# Designing a minibinder against a putative bacterial pterin-4-alpha-carbinolamine dehydratase

Target sequence: MELSEKKCISCEGAGSALADEEVEAMLMQIPGWEVSGIRIERTFRLSNFVEAMKLANQIAEIAEQENHHPDLHISWGKVRVELSTHSVGGLSENDFIVAAKINKIWDREEHEQAI

Starting binder: MPDFDVTLHLGKDEESGEYYAEIENNDDPSDYLYAYPTKDGYDYEIYANNPEFREIAELAIELFKRFAS

Backbone model:
Amino acid sequence: MELSEKKCISCEGAGSALADEEVEAMLMQIPGWEVSGIRIERTFRLSNFVEAMKLANQIAEIAEQENHHPDLHISWGKVRVELSTHSVGGLSENDFIVAAKINKIWDREEHEQAI
Amino acid sequence: MPDFDVTLHLGKDEESGEYYAEIENNDDPSDYLYAYPTKDGYDYEIYANNPEFREIAELAIELFKRFAS
Repeated sequence: MELSEKKCISCEGAGSALADEEVEAMLMQIPGWEVSGIRIERTFRLSNFVEAMKLANQIAEIAEQENHHPDLHISWGKVRVELSTHSVGGLSENDFIVAAKINKIWDREEHEQAI
Repeated sequence: MPDFDVTLHLGKDEESGEYYAEIENNDDPSDYLYAYPTKDGYDYEIYANNPEFREIAELAIELFKRFAS
């Protein structure tokens, strides 16, 4: 099952963060995302502020459905998304599930070619 | 349509776990929005001298409501 097809589960309580090797394996499934400290992040570039807000609202819909919310930094033509799991003090599979769902929306609405 | 130099941050405060939203107009610091949860829902403070900034702030509030609910 692909990450984008999975459902986030609660990590409240005794959960633990993913090991570095697990993080590396999951990063391979979400192109465009990078590890930054205890978070993963990706910056999406758009035409203007209205288009940035449109993407942000689509991300909000995913976050509502999964009950797992990223941090968003929105400016003119740009959305930077940061994901982490506070209850484990690092990264969980939920972070990668949400990232994959964001990529799926982005890939449908924008054609982006990696160089 | 307006080309403001603004920064909107929607996030979760790491100490409290509460969601919040803030906008700053980097060209005019008297324009700002701060939205935060309360015991009964949410509240916000808007200071907007520019009508176009107020329009952006209202979009941010609607986005914040989706995070705070």

All structures and binding outcomes described here were computed, not measured.

## Round 1: G11S and F67Y

Gly11, in the binder's first strand, grazed target Asp71, while Phe67, in its helix, lay against target Ala60, His69 and Leu72. With both swaps, predicted binding was greatly improved, and this became the working design.

Ser11 remained marginal. Tyr67 kept the ring's contacts and added hydrogen bonds with target His69 and the backbone of target Pro70. A ring with a polar tip plausibly suits this spot, where nonpolar side chains meet a loop, though the serine may have contributed.

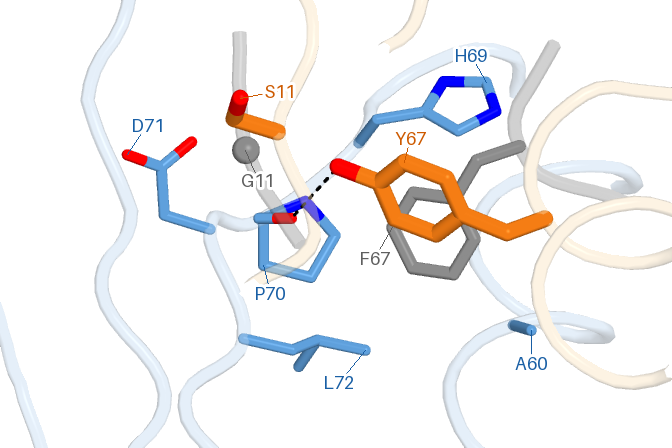
F67Y and G11S beside target Ala60, His69, Pro70, Asp71 and Leu72, with old side chains gray, new ones orange and target residues blue. Dashes in these pictures mark polar contacts in a single prediction; the discussion ignores those that don't recur across predictions.

## Round 2: V6I and T7E

In the same binder strand, Val6 rested on target Phe49, and Thr7 brushed target Ile74 and Ser75. The variant scored above the working design and replaced it.

Both positions kept their partners, although binder His9 lost a hydrogen bond to target His73. Isoleucine's extra carbon may cover the phenylalanine ring better, but the swaps were not tested separately.

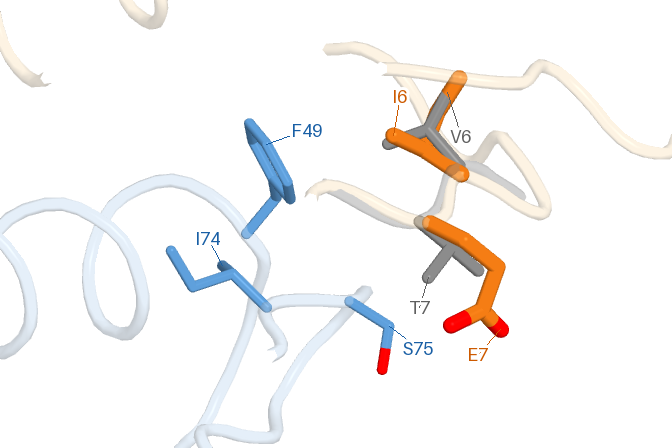
V6I and T7E with target Phe49, Ile74 and Ser75.

## Round 3: K12D and Y19F

The binder's Lys12 and its second-strand Tyr19 both leaned on target His69. Changing them gave a far poorer predicted binder, which was set aside.

Asp12 put a negative charge near target Asp71, and Phe19 made no lasting contact. Binder Glu14 and Arg66 also lost contacts with target His86 and Asn57, respectively. Charge repulsion and the missing tyrosine hydroxyl are both plausible causes.

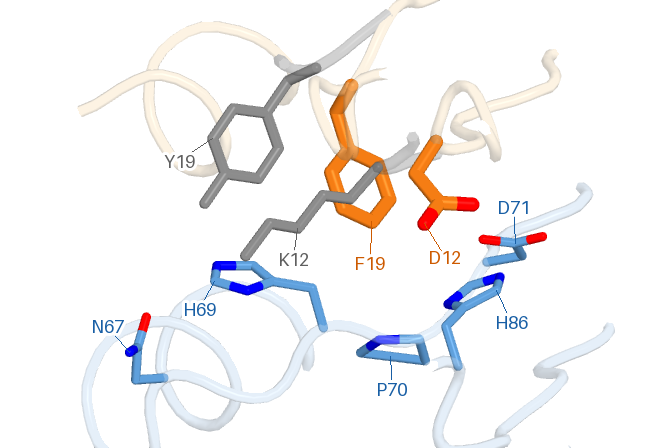
K12D and Y19F with target Asn67, His69, Pro70, Asp71 and His86.

## Round 4: L59F and S69P

Leu59 in the binder's helix only skimmed target Met53, and the binder's last residue, Ser69, skimmed target Glu64. The modelled interaction got much weaker, so neither swap was kept.

Both new residues stayed at the fringe of the interface, and the contacts do not explain the drop. A rigid ring may fit poorly at 59, or proline may disturb the end of the helix.

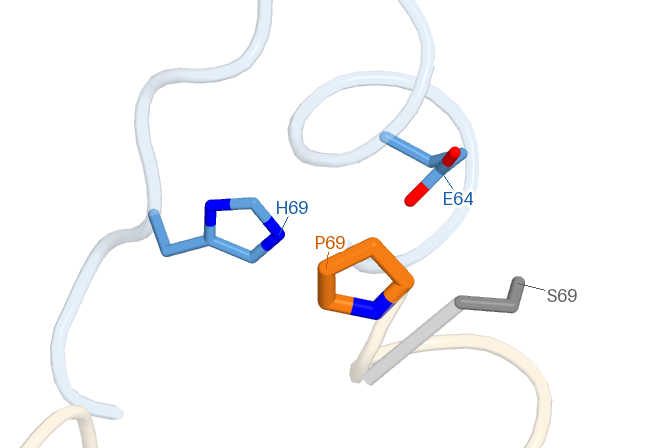
S69P near target Glu64 and His69.

## Round 5: L8N and E14Y

Binder Leu8 nestled against target Met53 and Ile74, with its backbone hydrogen-bonded to that of Ile74. Glu14, in a binder loop, touched target His86. The pair was computed to be strongly unfavorable and was dropped.

The binder could no longer be placed reliably on the target. Putting a polar amide between two hydrophobic side chains is the likelier cause, although Tyr14 cannot be cleared.

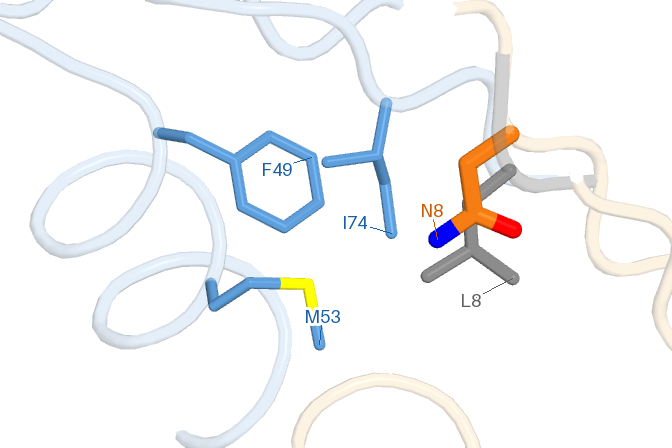
L8N with target Phe49, Met53 and Ile74.

## Round 6: D3E and L59M

Asp3, near the binder's N-terminus, hardly reached target Trp76, and Leu59 had similarly little contact with target Met53. This time the result was a better predicted binder, and both swaps entered the working design.

Glu3 now lay against the tryptophan, and Met59 against target Val50 and Met53. Each side chain has more reach than its predecessor, which probably let it close a gap.

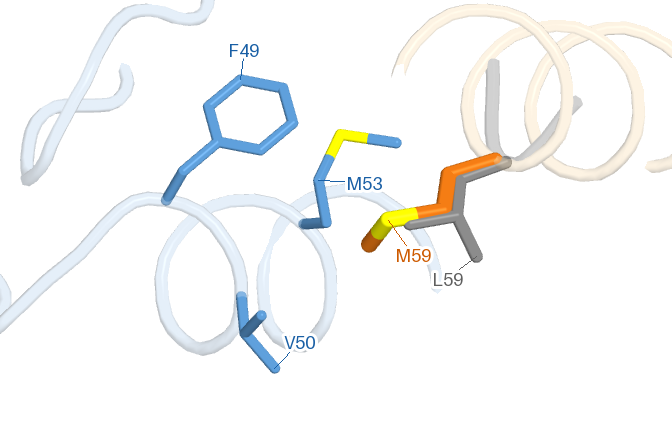
L59M with target Phe49, Val50 and Met53.

## Round 7: I6R and R66M

Binder Ile6 covered target Phe49. Arg66, in the binder's helix, ran along target Ala60 and Glu61 and formed a salt bridge with the latter. Predicted binding was sharply reduced, and the working design stood.

No trustworthy arrangement of the complex emerged. The swaps brought a charge to a hydrophobic contact and removed one from an acidic surface, and either could have been costly.

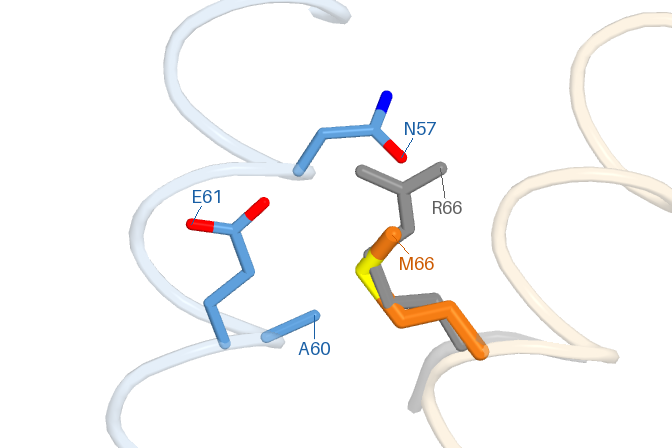
R66M with target Asn57, Ala60 and Glu61.

## Round 8: E15R and M59I

Glu15, in a binder loop, made glancing contact with target His86, while Met59 sat against target Val50 and Met53. The variant scored far below the working design and was discarded.

Arg15 found no steady partner, and Ile59 only grazed target Met53. Like leucine and phenylalanine, isoleucine apparently could not reach in as flexible methionine did. The charge reversal at 15 may also have mattered.

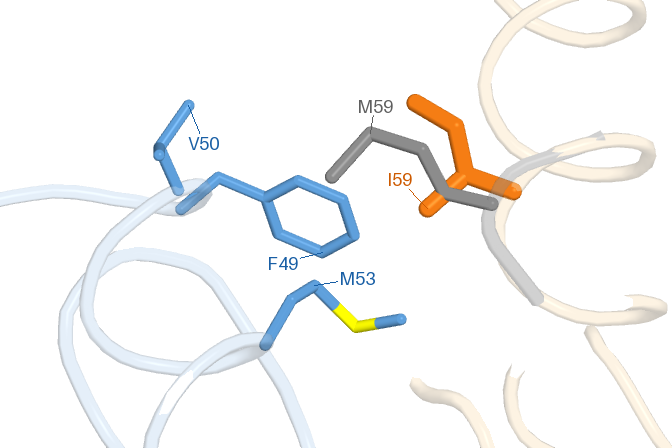
M59I with target Phe49, Val50 and Met53.

## Round 9: Y19H and Y67D

Both binder tyrosines touched target His69. Tyr67 also met target Ala60 and Leu72 and hydrogen-bonded to the target's His69–Pro70 loop. Replacing them was computed to be highly unfavorable, so both stayed.

The model gave no dependable position for the binder. Aspartate offers little nonpolar surface and would bring charge next to a leucine, a likely penalty, while histidine may be too short at 19.

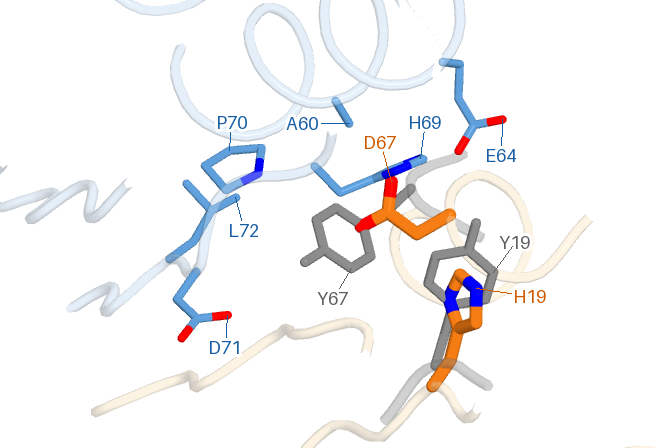
Y67D and Y19H with target Ala60, Glu64, His69, Pro70, Asp71 and Leu72.

## Round 10: E7D and Y19Q

Binder Glu7 lightly touched target Ile74, and Tyr19 rested on target His69. The modelled interaction became far weaker, and the swaps were abandoned.

Asp7 stayed peripheral, Gln19 held no stable contact, and binder Tyr67 lost its hydrogen bond to target His69. Every replacement of Tyr19 had now accompanied a large loss, suggesting that both ring and hydroxyl matter, though none was made alone.

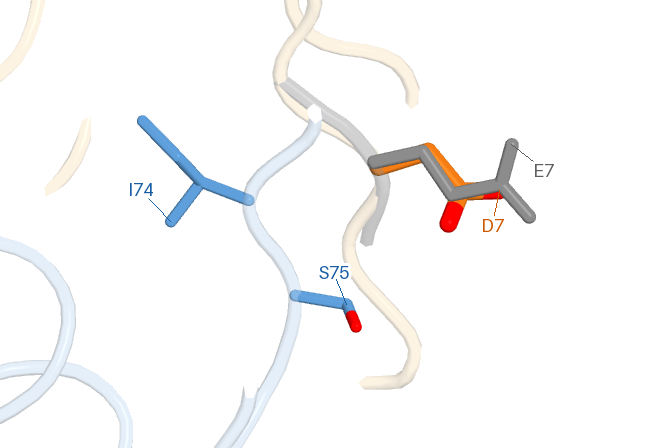
E7D with target Ile74 and Ser75.

## Round 11: E7Q and L8E

Binder Glu7 sat at the edge of target Ile74, whereas Leu8 pressed against both Ile74 and Met53. The new sequence was a much poorer predicted binder and went no further.

As with asparagine at position 8, the binding arrangement became uncertain. The cost of burying a polar group, here a charged one, would account for both results.

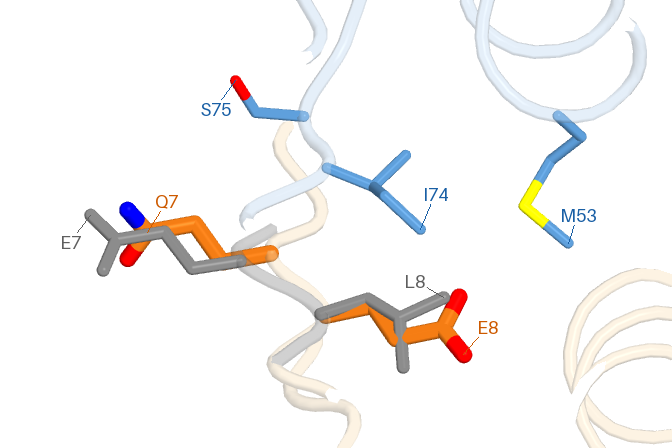
L8E and E7Q with target Met53, Ile74 and Ser75.

## Round 12: F4M and L10I

Phe4, in the binder's N-terminal loop, brushed target Trp76, and Leu10 paired backbone to backbone with target Leu72. Predicted binding was improved, making this the new working design.

The contacts at both positions stayed the same and offer no direct explanation. Isoleucine favors β-strands and may have steadied the pairing. Elsewhere, binder His9 and Lys12 gained hydrogen bonds to target His73 and Asp71, and binder Met1 reached target Trp76, while contacts with target Ala60, His69 and His86 were lost.

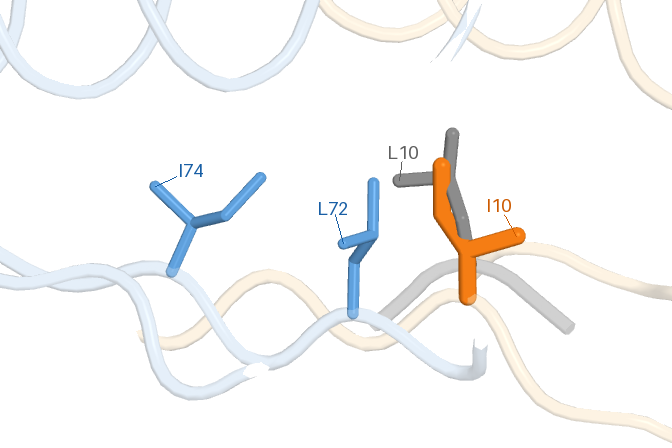
L10I with target Leu72 and Ile74.

## Round 13: H9D and E14P

Binder His9 lay against target His73 and hydrogen-bonded to it, and Glu14 now formed a salt bridge with target Arg39. Predicted binding was essentially unchanged, so the working design was retained.

Asp9 preserved the hydrogen bond, while Pro14 gave up the salt bridge and just grazed target His86. Unless the two effects cancelled, neither the ring at 9 nor that charge pair seems essential.

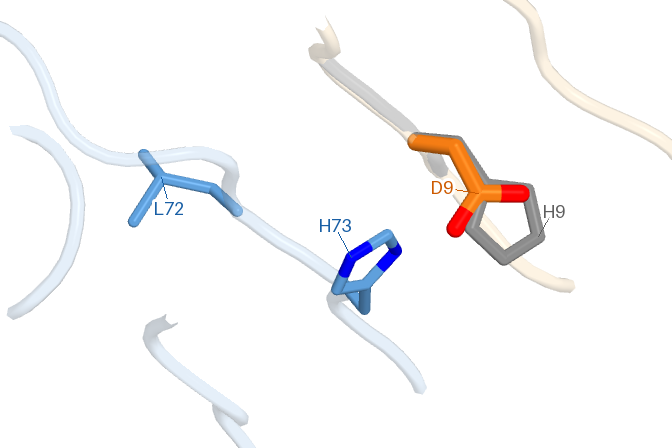
H9D with target Leu72 and His73.

## Round 14: L63V and R66T

In the binder's helix, Leu63 contacted target Met53, Ala56 and Asn57. Arg66 stretched along target Ala60, Glu61 and Glu64, with a salt bridge now to Glu64 and a hydrogen bond to target His69. The variant scored well below the working design and was rejected.

Val63 kept the same neighbors, but Thr66 lost target Glu61 and the polar links. Both new residues are smaller and β-branched, so they may have filled the interface less fully and weakened the helix.

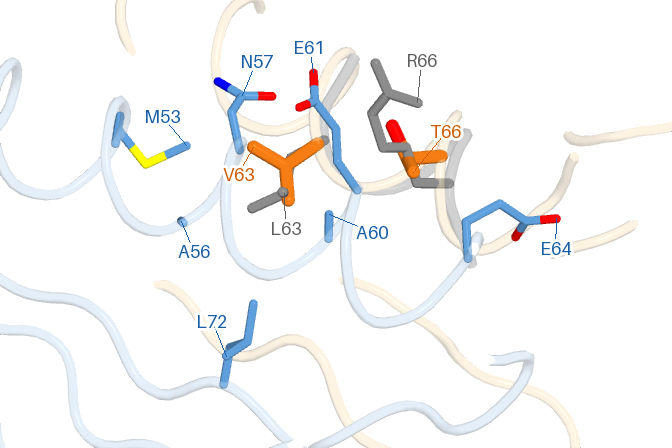
L63V and R66T with target Met53, Ala56, Asn57, Ala60, Glu61, Glu64 and Leu72.

## Round 15: P2K and E3D

Binder Pro2 made faint contact with target Trp76, and Glu3 lay against it. The modelled interaction got weaker, and the swaps were not adopted.

Lys2 reached the tryptophan, but Asp3 and binder Met1 lost hold of it. This fits the idea that position 3 benefits from glutamate's length, although losing proline could also have loosened the terminus.

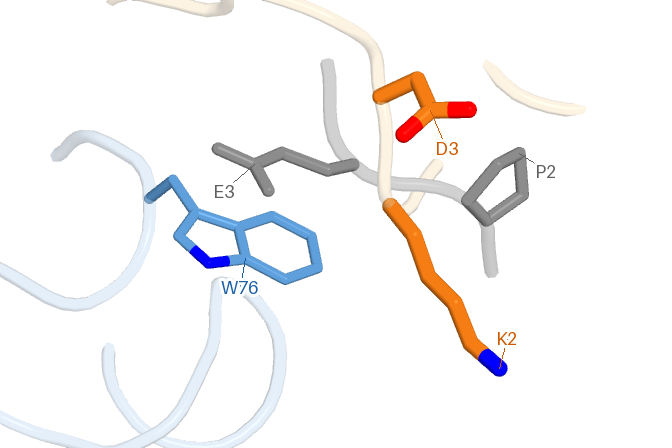
E3D and P2K beside target Trp76.

## Round 16: K12F and R66I

Binder Lys12 touched target His86 and hydrogen-bonded through its backbone to target Asp71. Arg66 spanned target Ala60, Glu61 and Glu64. The variant scored about level with the working design, which stayed in place.

Phe12 kept both of lysine's interactions. Ile66 lost the salt bridge and hydrogen bond but still covered all of that helical patch. Coverage may therefore matter more than charge at 66, which shifts suspicion for the earlier losses toward I6R and L63V.

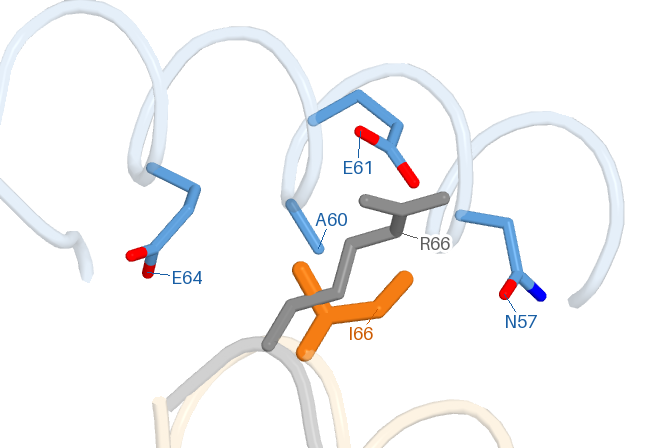
R66I with target Asn57, Ala60, Glu61 and Glu64.

## Round 17: I6R and S11R

Binder Ile6 lay on target Phe49, and Ser11 skirted target Asp71 and His73. The two arginines were computed to be very unfavorable and were not carried forward.

Arg6 left the phenylalanine for slight contacts with target Ile74, Ser75 and Trp76, and Arg11 hardly engaged target Asp71. Binder Lys12 and Tyr19 lost hydrogen bonds too. Since both variants carrying Arg6 fared badly, position 6 probably needs a hydrophobic side chain.

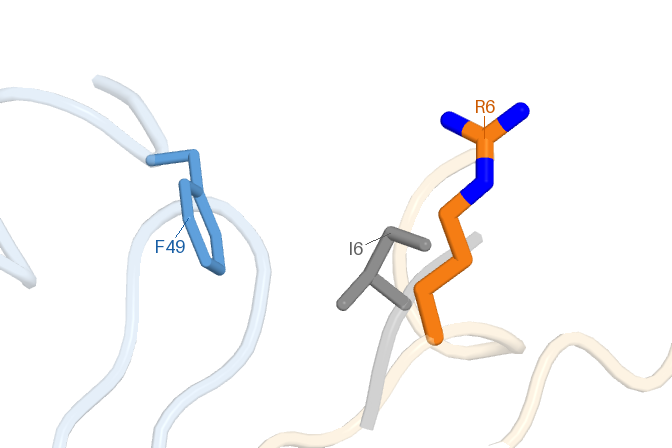
I6R beside target Phe49.

## The final design

The best design was the one from round 12, carrying D3E, F4M, V6I, T7E, L10I, G11S, L59M and F67Y. It was a far better predicted binder than the starting sequence, and its interface was modelled with confidence.

Final binder: MPEMDIELHISKDEESGEYYAEIENNDDPSDYLYAYPTKDGYDYEIYANNPEFREIAEMAIELFKRYAS

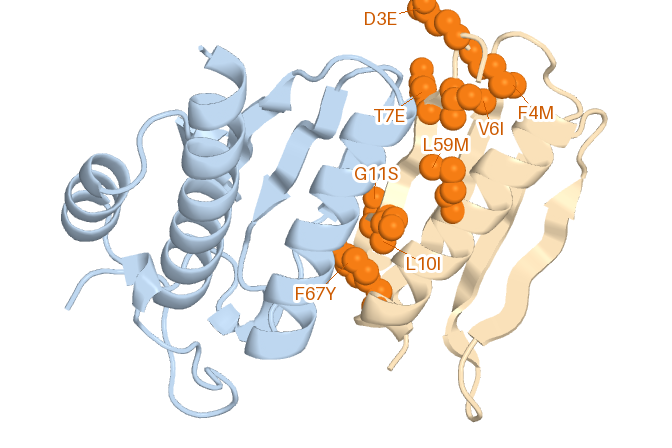
The final complex, with the target pale blue, the binder pale orange and side chains that differ from the start as orange spheres.

## What the target wants from a binder

The predictions favor a binder strand that pairs with the target's backbone at Leu72 and Ile74, beside a hydrophobic cluster. Binder Ile6, Leu8, Ile56, Met59 and Leu63 cover the surface formed by target Phe49, Met53, Ala56 and Ile74, with long, flexible methionine preferred at 59. Binder tyrosines at 19 and 67 offer both rings and hydrogen bonds to the target's His69–Pro70 loop, and glutamate at binder position 3 reaches target Trp76. Binder positions 9, 12, 14 and 66 appear more tolerant.

Because swaps came in pairs, these preferences are inferences. The predictions argue against polar or charged side chains at binder positions 6 and 8, against a negative charge at 12 near target Asp71, against giving up either tyrosine, and against shortening the helix side chains at 59 and 63.